The target was a type II citrate synthase from Gammaproteobacteria, possibly a single domain of it.

Target sequence: MAEIKREVRPVEVNYVCDACEKGMMTKSGEMDMQTGEIEHSCLICDHRQSFRWRSYPRIDYVGLDERI

Starting nanobody sequence: QVQLVESGGGSVQAGGSLRLSCAASGSTSSIIAYGWFRQAPGKEREGVAALLERGGSAYYANSVKGRFTVSLDNAKNTVYLQMNSLKPEDTALYYCAAGVEIRGSYRRPGEYMYWGQGTQVTVSA

Modelled complex:
Amino acid sequence: MAEIKREVRPVEVNYVCDACEKGMMTKSGEMDMQTGEIEHSCLICDHRQSFRWRSYPRIDYVGLDERI
Amino acid sequence: QVQLVESGGGSVQAGGSLRLSCAASGSTSSIIAYGWFRQAPGKEREGVAALLERGGSAYYANSVKGRFTVSLDNAKNTVYLQMNSLKPEDTALYYCAAGVEIRGSYRRPGEYMYWGQGTQVTVSA
Repeated sequence: MAEIKREVRPVEVNYVCDACEKGMMTKSGEMDMQTGEIEHSCLICDHRQSFRWRSYPRIDYVGLDERI
Repeated sequence: QVQLVESGGGSVQAGGSLRLSCAASGSTSSIIAYGWFRQAPGKEREGVAALLERGGSAYYANSVKGRFTVSLDNAKNTVYLQMNSLKPEDTALYYCAAGVEIRGSYRRPGEYMYWGQGTQVTVSA
């Protein structure tokens, strides 16, 4: 079998702070392996919230024709 | 709907190795994270390893760092747990889990935890 190539583009996925609705949440701690939660803090207001099984910001790769 | 099927468990002597597999099927494009958990009799379930970002980030419990490796074959939608230098305290029922992103009207994305049936790993002294 041969190599095949597909062009992709990176997209950055951010989560807007639930408290101030202006800042972006940024990972501030390590994963709690019991729960899968990763603590984040807002860059503007220092609000803290956790996300299970995900962190922000992150880079996904999508096809060139894929809408976001 | 995501289905997870584990395999690869068994019995091994201390110092040995096993590789667990977890095949995902169904709406696999919705999966944002895979996790391996374990539970020994009389103990709480504990997280062992996790893969986020479609395999771009790996996390491990301190008790298994350097001995266990989690990986993903995206083409097969199969996550693996390579377990080396096994110890009797690694004896447990090992579960594969998947977190998914639910599309919808939520301000915070919803997510599910789907679980496999578990596969037994037994390490004898």

Every structure and change in binding here was computed, not measured.

The first mutant combined I32T in CDR1 with P109F in CDR3 (numbering sequentially along each chain), and it was predicted to destabilize the complex. Both original residues had rested against the target's R54, and the mutant could not be placed reliably. Polar threonine or bulky phenylalanine may have spoiled that fit, so the starting sequence remained the working design.

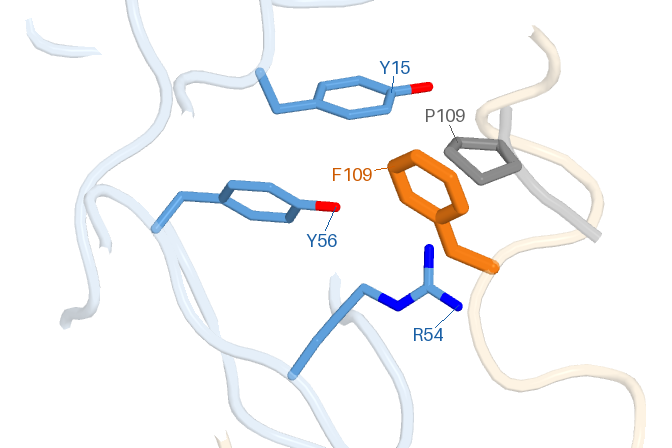
P109F is overlaid on the earlier pose, with the old side chain gray, the new one orange, and target Y15, R54 and Y56 blue. Each close-up shows one of several predicted models, with close polar atoms joined by dashes; the description keeps to bonds found in a majority of the models.

E101D, in CDR3, was also predicted to destabilize the complex. The glutamate had only grazed target R54 and R58, yet aspartate left the binding geometry uncertain. Since the charge was unchanged, reach toward those arginines may have mattered.

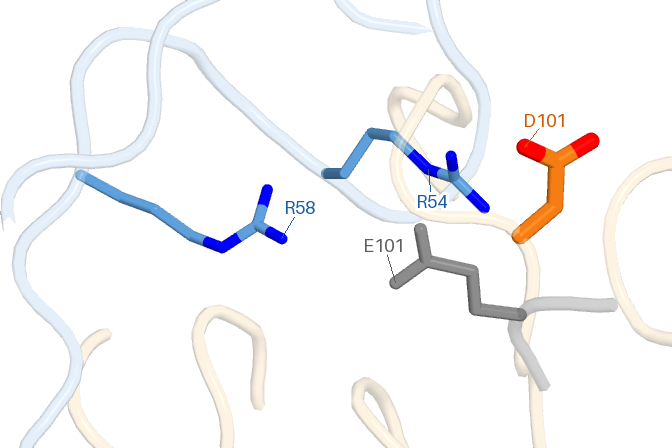
E101D is overlaid on the earlier pose beside target R54 and R58.

Pairing E53Y in CDR2 with E111N in CDR3 lowered the predicted stability of the complex. Binder E53 had hydrogen-bonded to target S55 and lain against R58, while E111 had brushed target R54. No dependable arrangement emerged, perhaps because two negative charges had been removed near arginines.

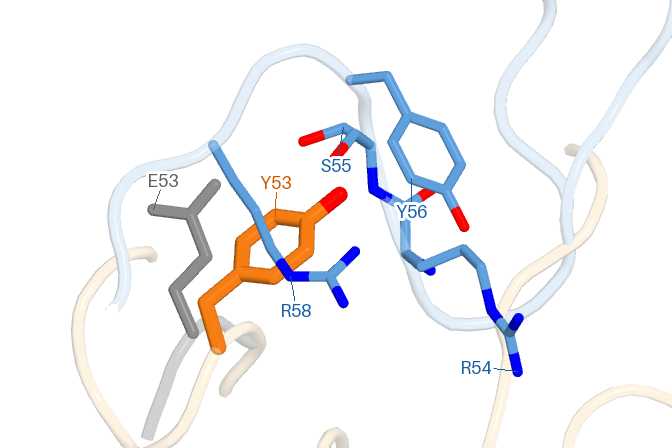
E53Y is shown on the earlier pose with target R54, S55, Y56 and R58.

With L52F in CDR2, the prediction was a less stable complex. Leucine had nestled among target M31, W53 and R54, whereas the mutant had no clear placement. A rigid ring, though also hydrophobic, probably fitted that space poorly.

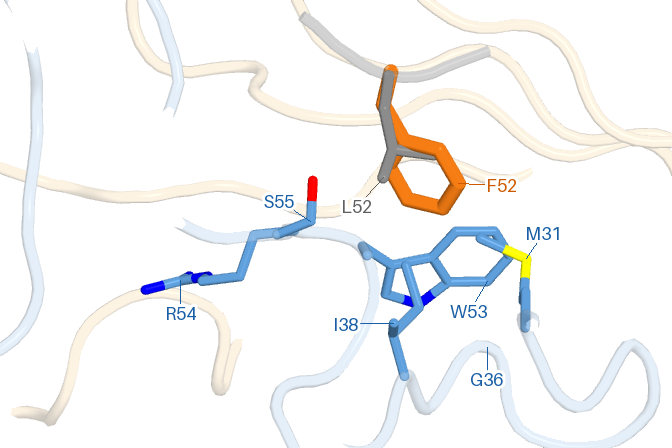
L52F is set on the earlier pose among target M31, W53 and R54.

A33I in CDR1 and M113Q in CDR3 were together predicted to destabilize the complex. Both original side chains had touched target W53, and their replacements' contacts could not be established. Isoleucine may have crowded the tryptophan, or glutamine may have been too polar for it.

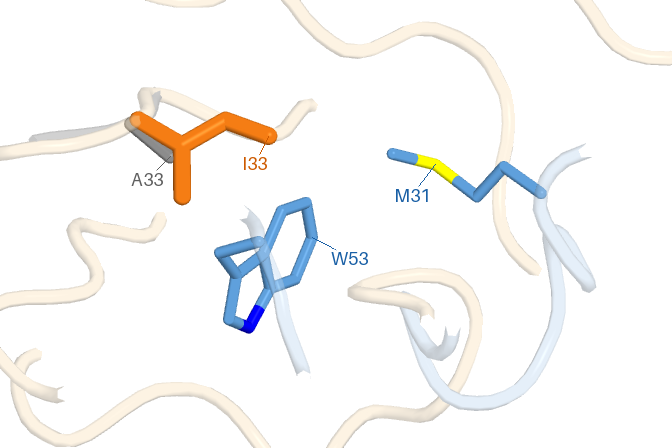
A33I appears on the earlier pose near target M31 and W53.

The CDR2 edits E53V and S57R came out as destabilizing in the model. Binder S57 had made no lasting contact, but valine could not reproduce the hydrogen bond from E53 to target S55. That loss was a plausible cause, although the mutant's placement was uncertain and neither edit was tested alone.

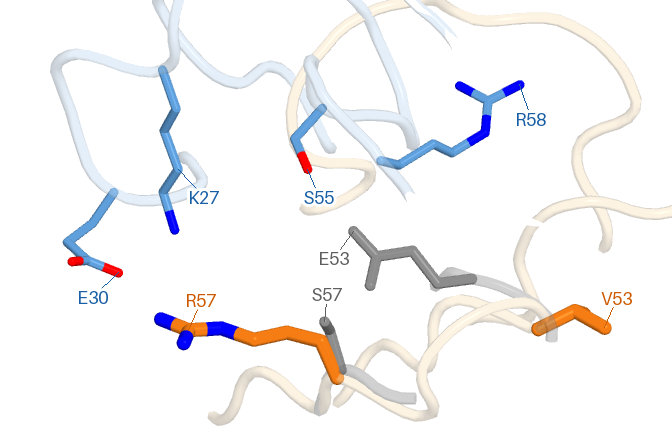
E53V and S57R are overlaid on the earlier pose with target K27, E30, S55 and R58.

G56R in CDR2 with G99A in CDR3 was predicted to stabilize the complex greatly. Neither glycine had held a steady contact. Now R56 hydrogen-bonded to the backbone of target I59 and leaned on Y61, while the methyl group of A99 met target W53. Elsewhere, binder Y59 reached target M33, E111 reached target W53, and the backbone of G110 hydrogen-bonded to target R54. The arginine seemed to extend the interface and the alanine to fill a gap, though their contributions could not be separated. This mutant became the working design.

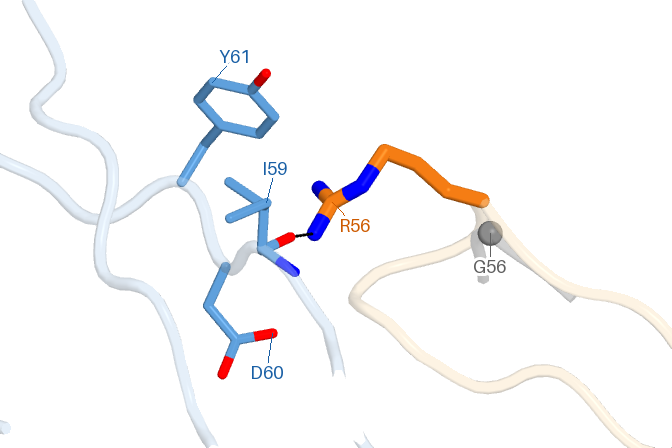
G56R is shown with target I59, D60 and Y61.

G110E, in CDR3, was predicted to destabilize the new complex severely. Glycine had supplied the backbone hydrogen bond to target R54, and with glutamate no trustworthy pose was found. The loop may have needed glycine's flexibility or small size to approach so closely.

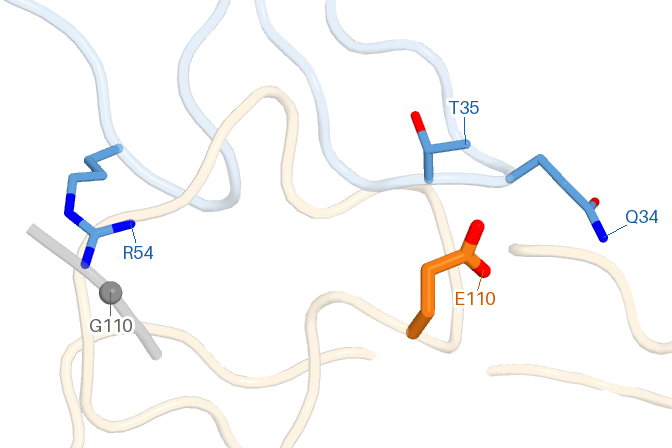
G110E is placed on the earlier pose near target Q34, T35 and R54.

L52A reduced the modelled stability of the complex. Alanine still touched target W53 but no longer M31 or R54. Binder E53 gained packing against target S55, but I32, E53 and Y59 lost their respective contacts with target R54, R58 and M33. Taken with L52F, this suggested that the site favored leucine's intermediate size.

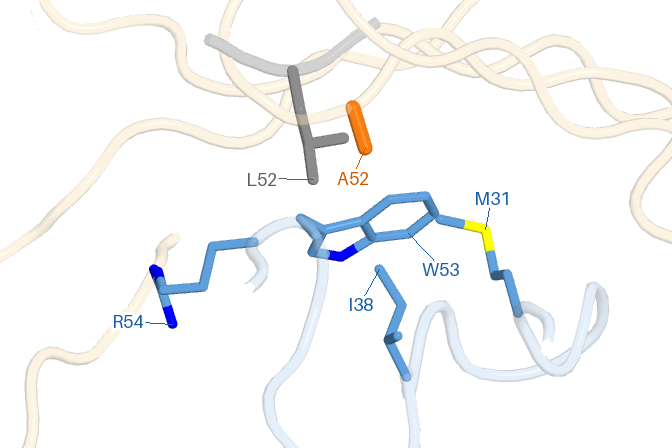
L52A is shown among target M31, I38, W53 and R54.

The CDR1 edit S29G left predicted stability essentially unchanged. Serine and glycine alike only skimmed target E66, so the position appeared peripheral. The edit was not kept.

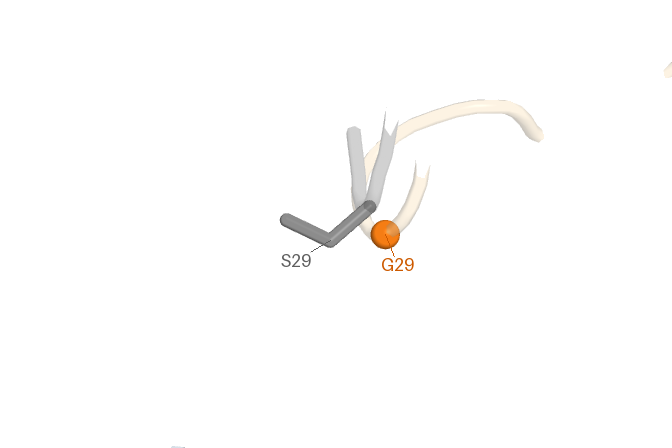
S29G is shown with no target residue close enough to draw.

For A33T with M113L, the model predicted strong destabilization. Both positions still touched target W53, and threonine added a hydrogen bond to its backbone. Binder E101 and R103 even gained salt bridges to target R58 and D60, and R108 a hydrogen bond to target Y15. However, binder A99 and E111 lost their hold on W53, and Y59 on target M33. Close packing around the tryptophan may have been worth more than the new polar contacts.

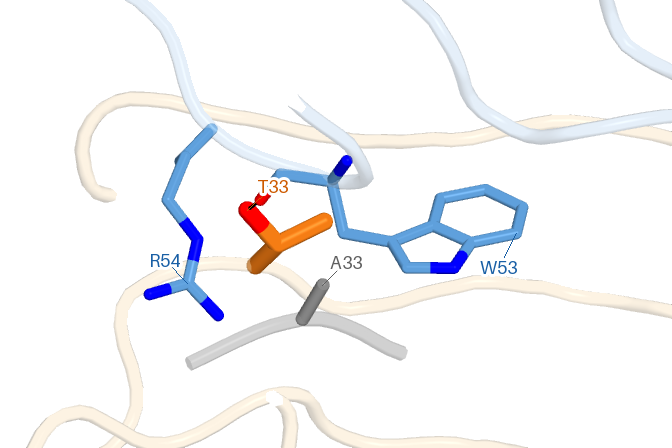
A33T is shown beside target W53 and R54.

Y59T in CDR2, combined with M113L, was predicted to destabilize the complex. Threonine kept contact with target M31 and M33 but lacked tyrosine's hydrogen bond to K27, presumably being too short. L113 stayed against target W53. Binder R108 gained contact with target Y15, and P109 a backbone hydrogen bond to target R54, but I32 and L52 parted from that arginine, and E111 from W53. Either edit could have been responsible.

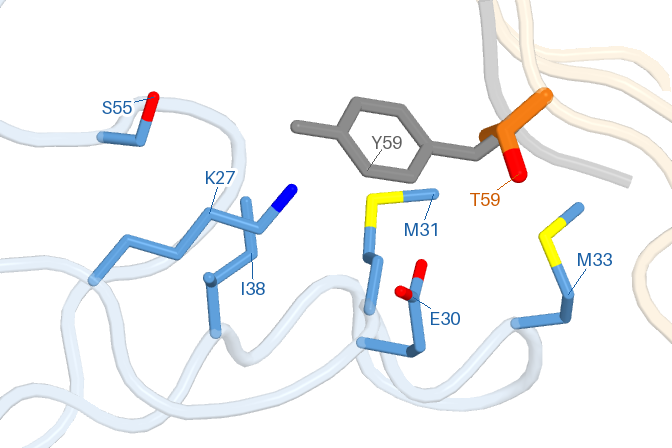
Y59T is shown with target K27, M31, M33 and I38.

R54G, in the binder's CDR2, was predicted to stabilize the complex. The arginine had formed a salt bridge with target E66, and glycine made no persistent contact, so these contacts did not explain the gain. One possibility was that glycine relaxed the loop carrying E53 and R56. The edit joined the working design.

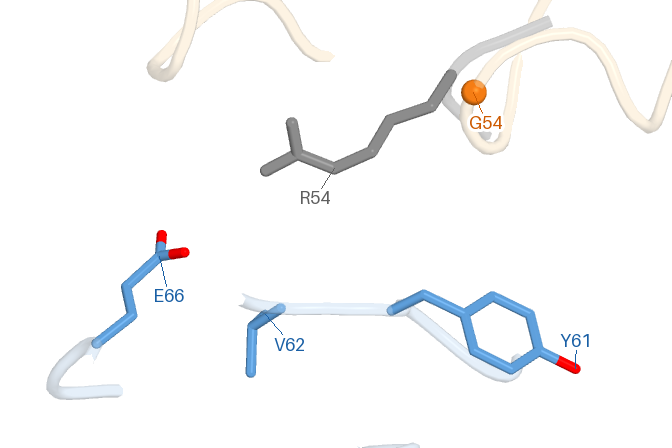
Binder R54G is shown near target Y61, V62 and E66.

Combining the reversion R56G with E111D sharply destabilized the modelled complex. In the working design, R56 had engaged target I59 and Y61, while E111 lay against target R52 and W53 and formed a salt bridge with R54. The mutant could not be positioned with confidence. Removing one side chain and shortening the other may have loosened two separate attachments.

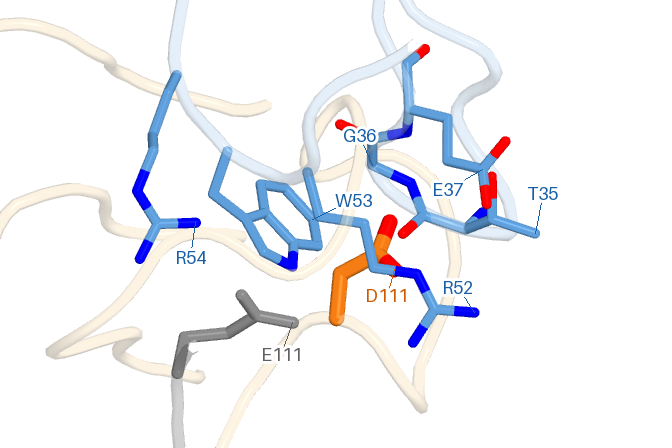
E111D is overlaid on the earlier pose with target R52, W53 and R54.

A33D with M113W brought a large predicted loss of stability. Alanine and methionine had both bordered target W53, and no reliable structure emerged once they were replaced. Burying a charge beside that ring, or forcing in a second tryptophan, could have been costly.

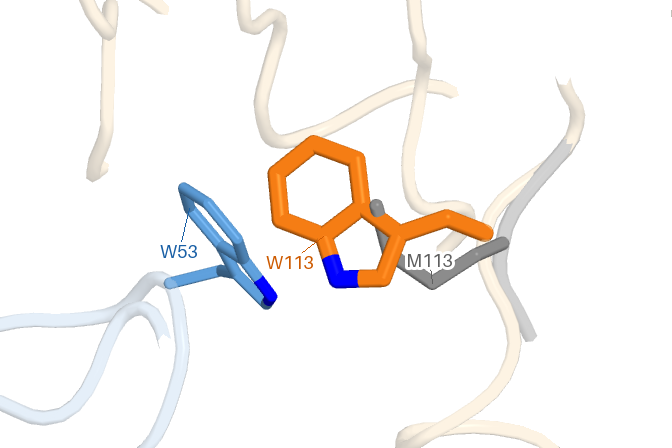
M113W is set on the earlier pose next to target W53.

I32L was predicted neither to stabilize nor to destabilize the complex appreciably. Leucine lay against target R54 as isoleucine had, suggesting that either hydrophobic shape served. The working design kept I32.

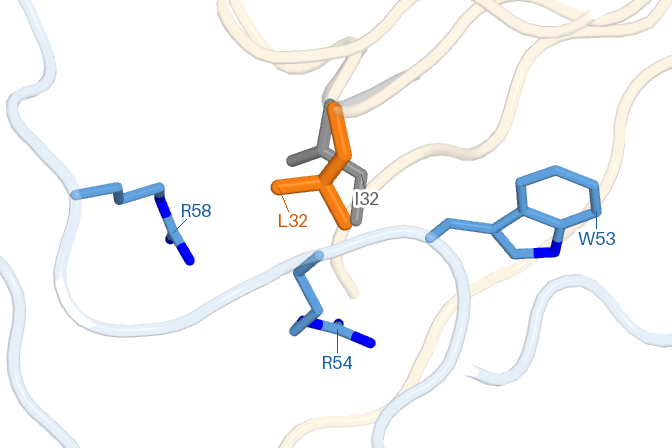
I32L is shown with target W53, R54 and R58.

The best design overall carried R54G, G56R and G99A, and was predicted to form a far more stable complex than the starting nanobody.

Final sequence: QVQLVESGGGSVQAGGSLRLSCAASGSTSSIIAYGWFRQAPGKEREGVAALLEGGRSAYYANSVKGRFTVSLDNAKNTVYLQMNSLKPEDTALYYCAAAVEIRGSYRRPGEYMYWGQGTQVTVSA

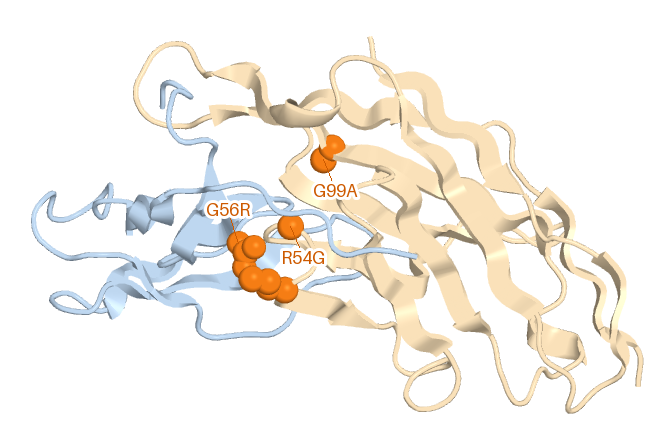
The whole final complex is shown with the target pale blue, the binder pale orange, and the side chains that differ from the start as orange spheres.

What the predictions favored was a close fit around the target's W53 and R54. The tryptophan was surrounded by small alanines at binder positions 33 and 99 and by hydrophobic F37, L52 and M113. The target arginine was met by isoleucine or leucine at 32, proline at 109, the backbone of G110, and glutamates at 101 and 111 long enough to form salt bridges. CDR2 widened the interface with hydrogen bonds from E53 to target S55, R56 to the backbone of target I59, and Y59 to target K27. In CDR3, R107 paired with target E21, and R108 engaged target S50 and F51.

Single edits argued against enlarging or shrinking L52, shortening E101, putting glutamate at 110, or retaining arginine at binder position 54. Paired edits cautioned, less directly, against larger residues at 33 and against replacing E53, R56, Y59, E111 or M113. Extra salt bridges did not guarantee a better prediction, particularly when packing around target W53 was lost.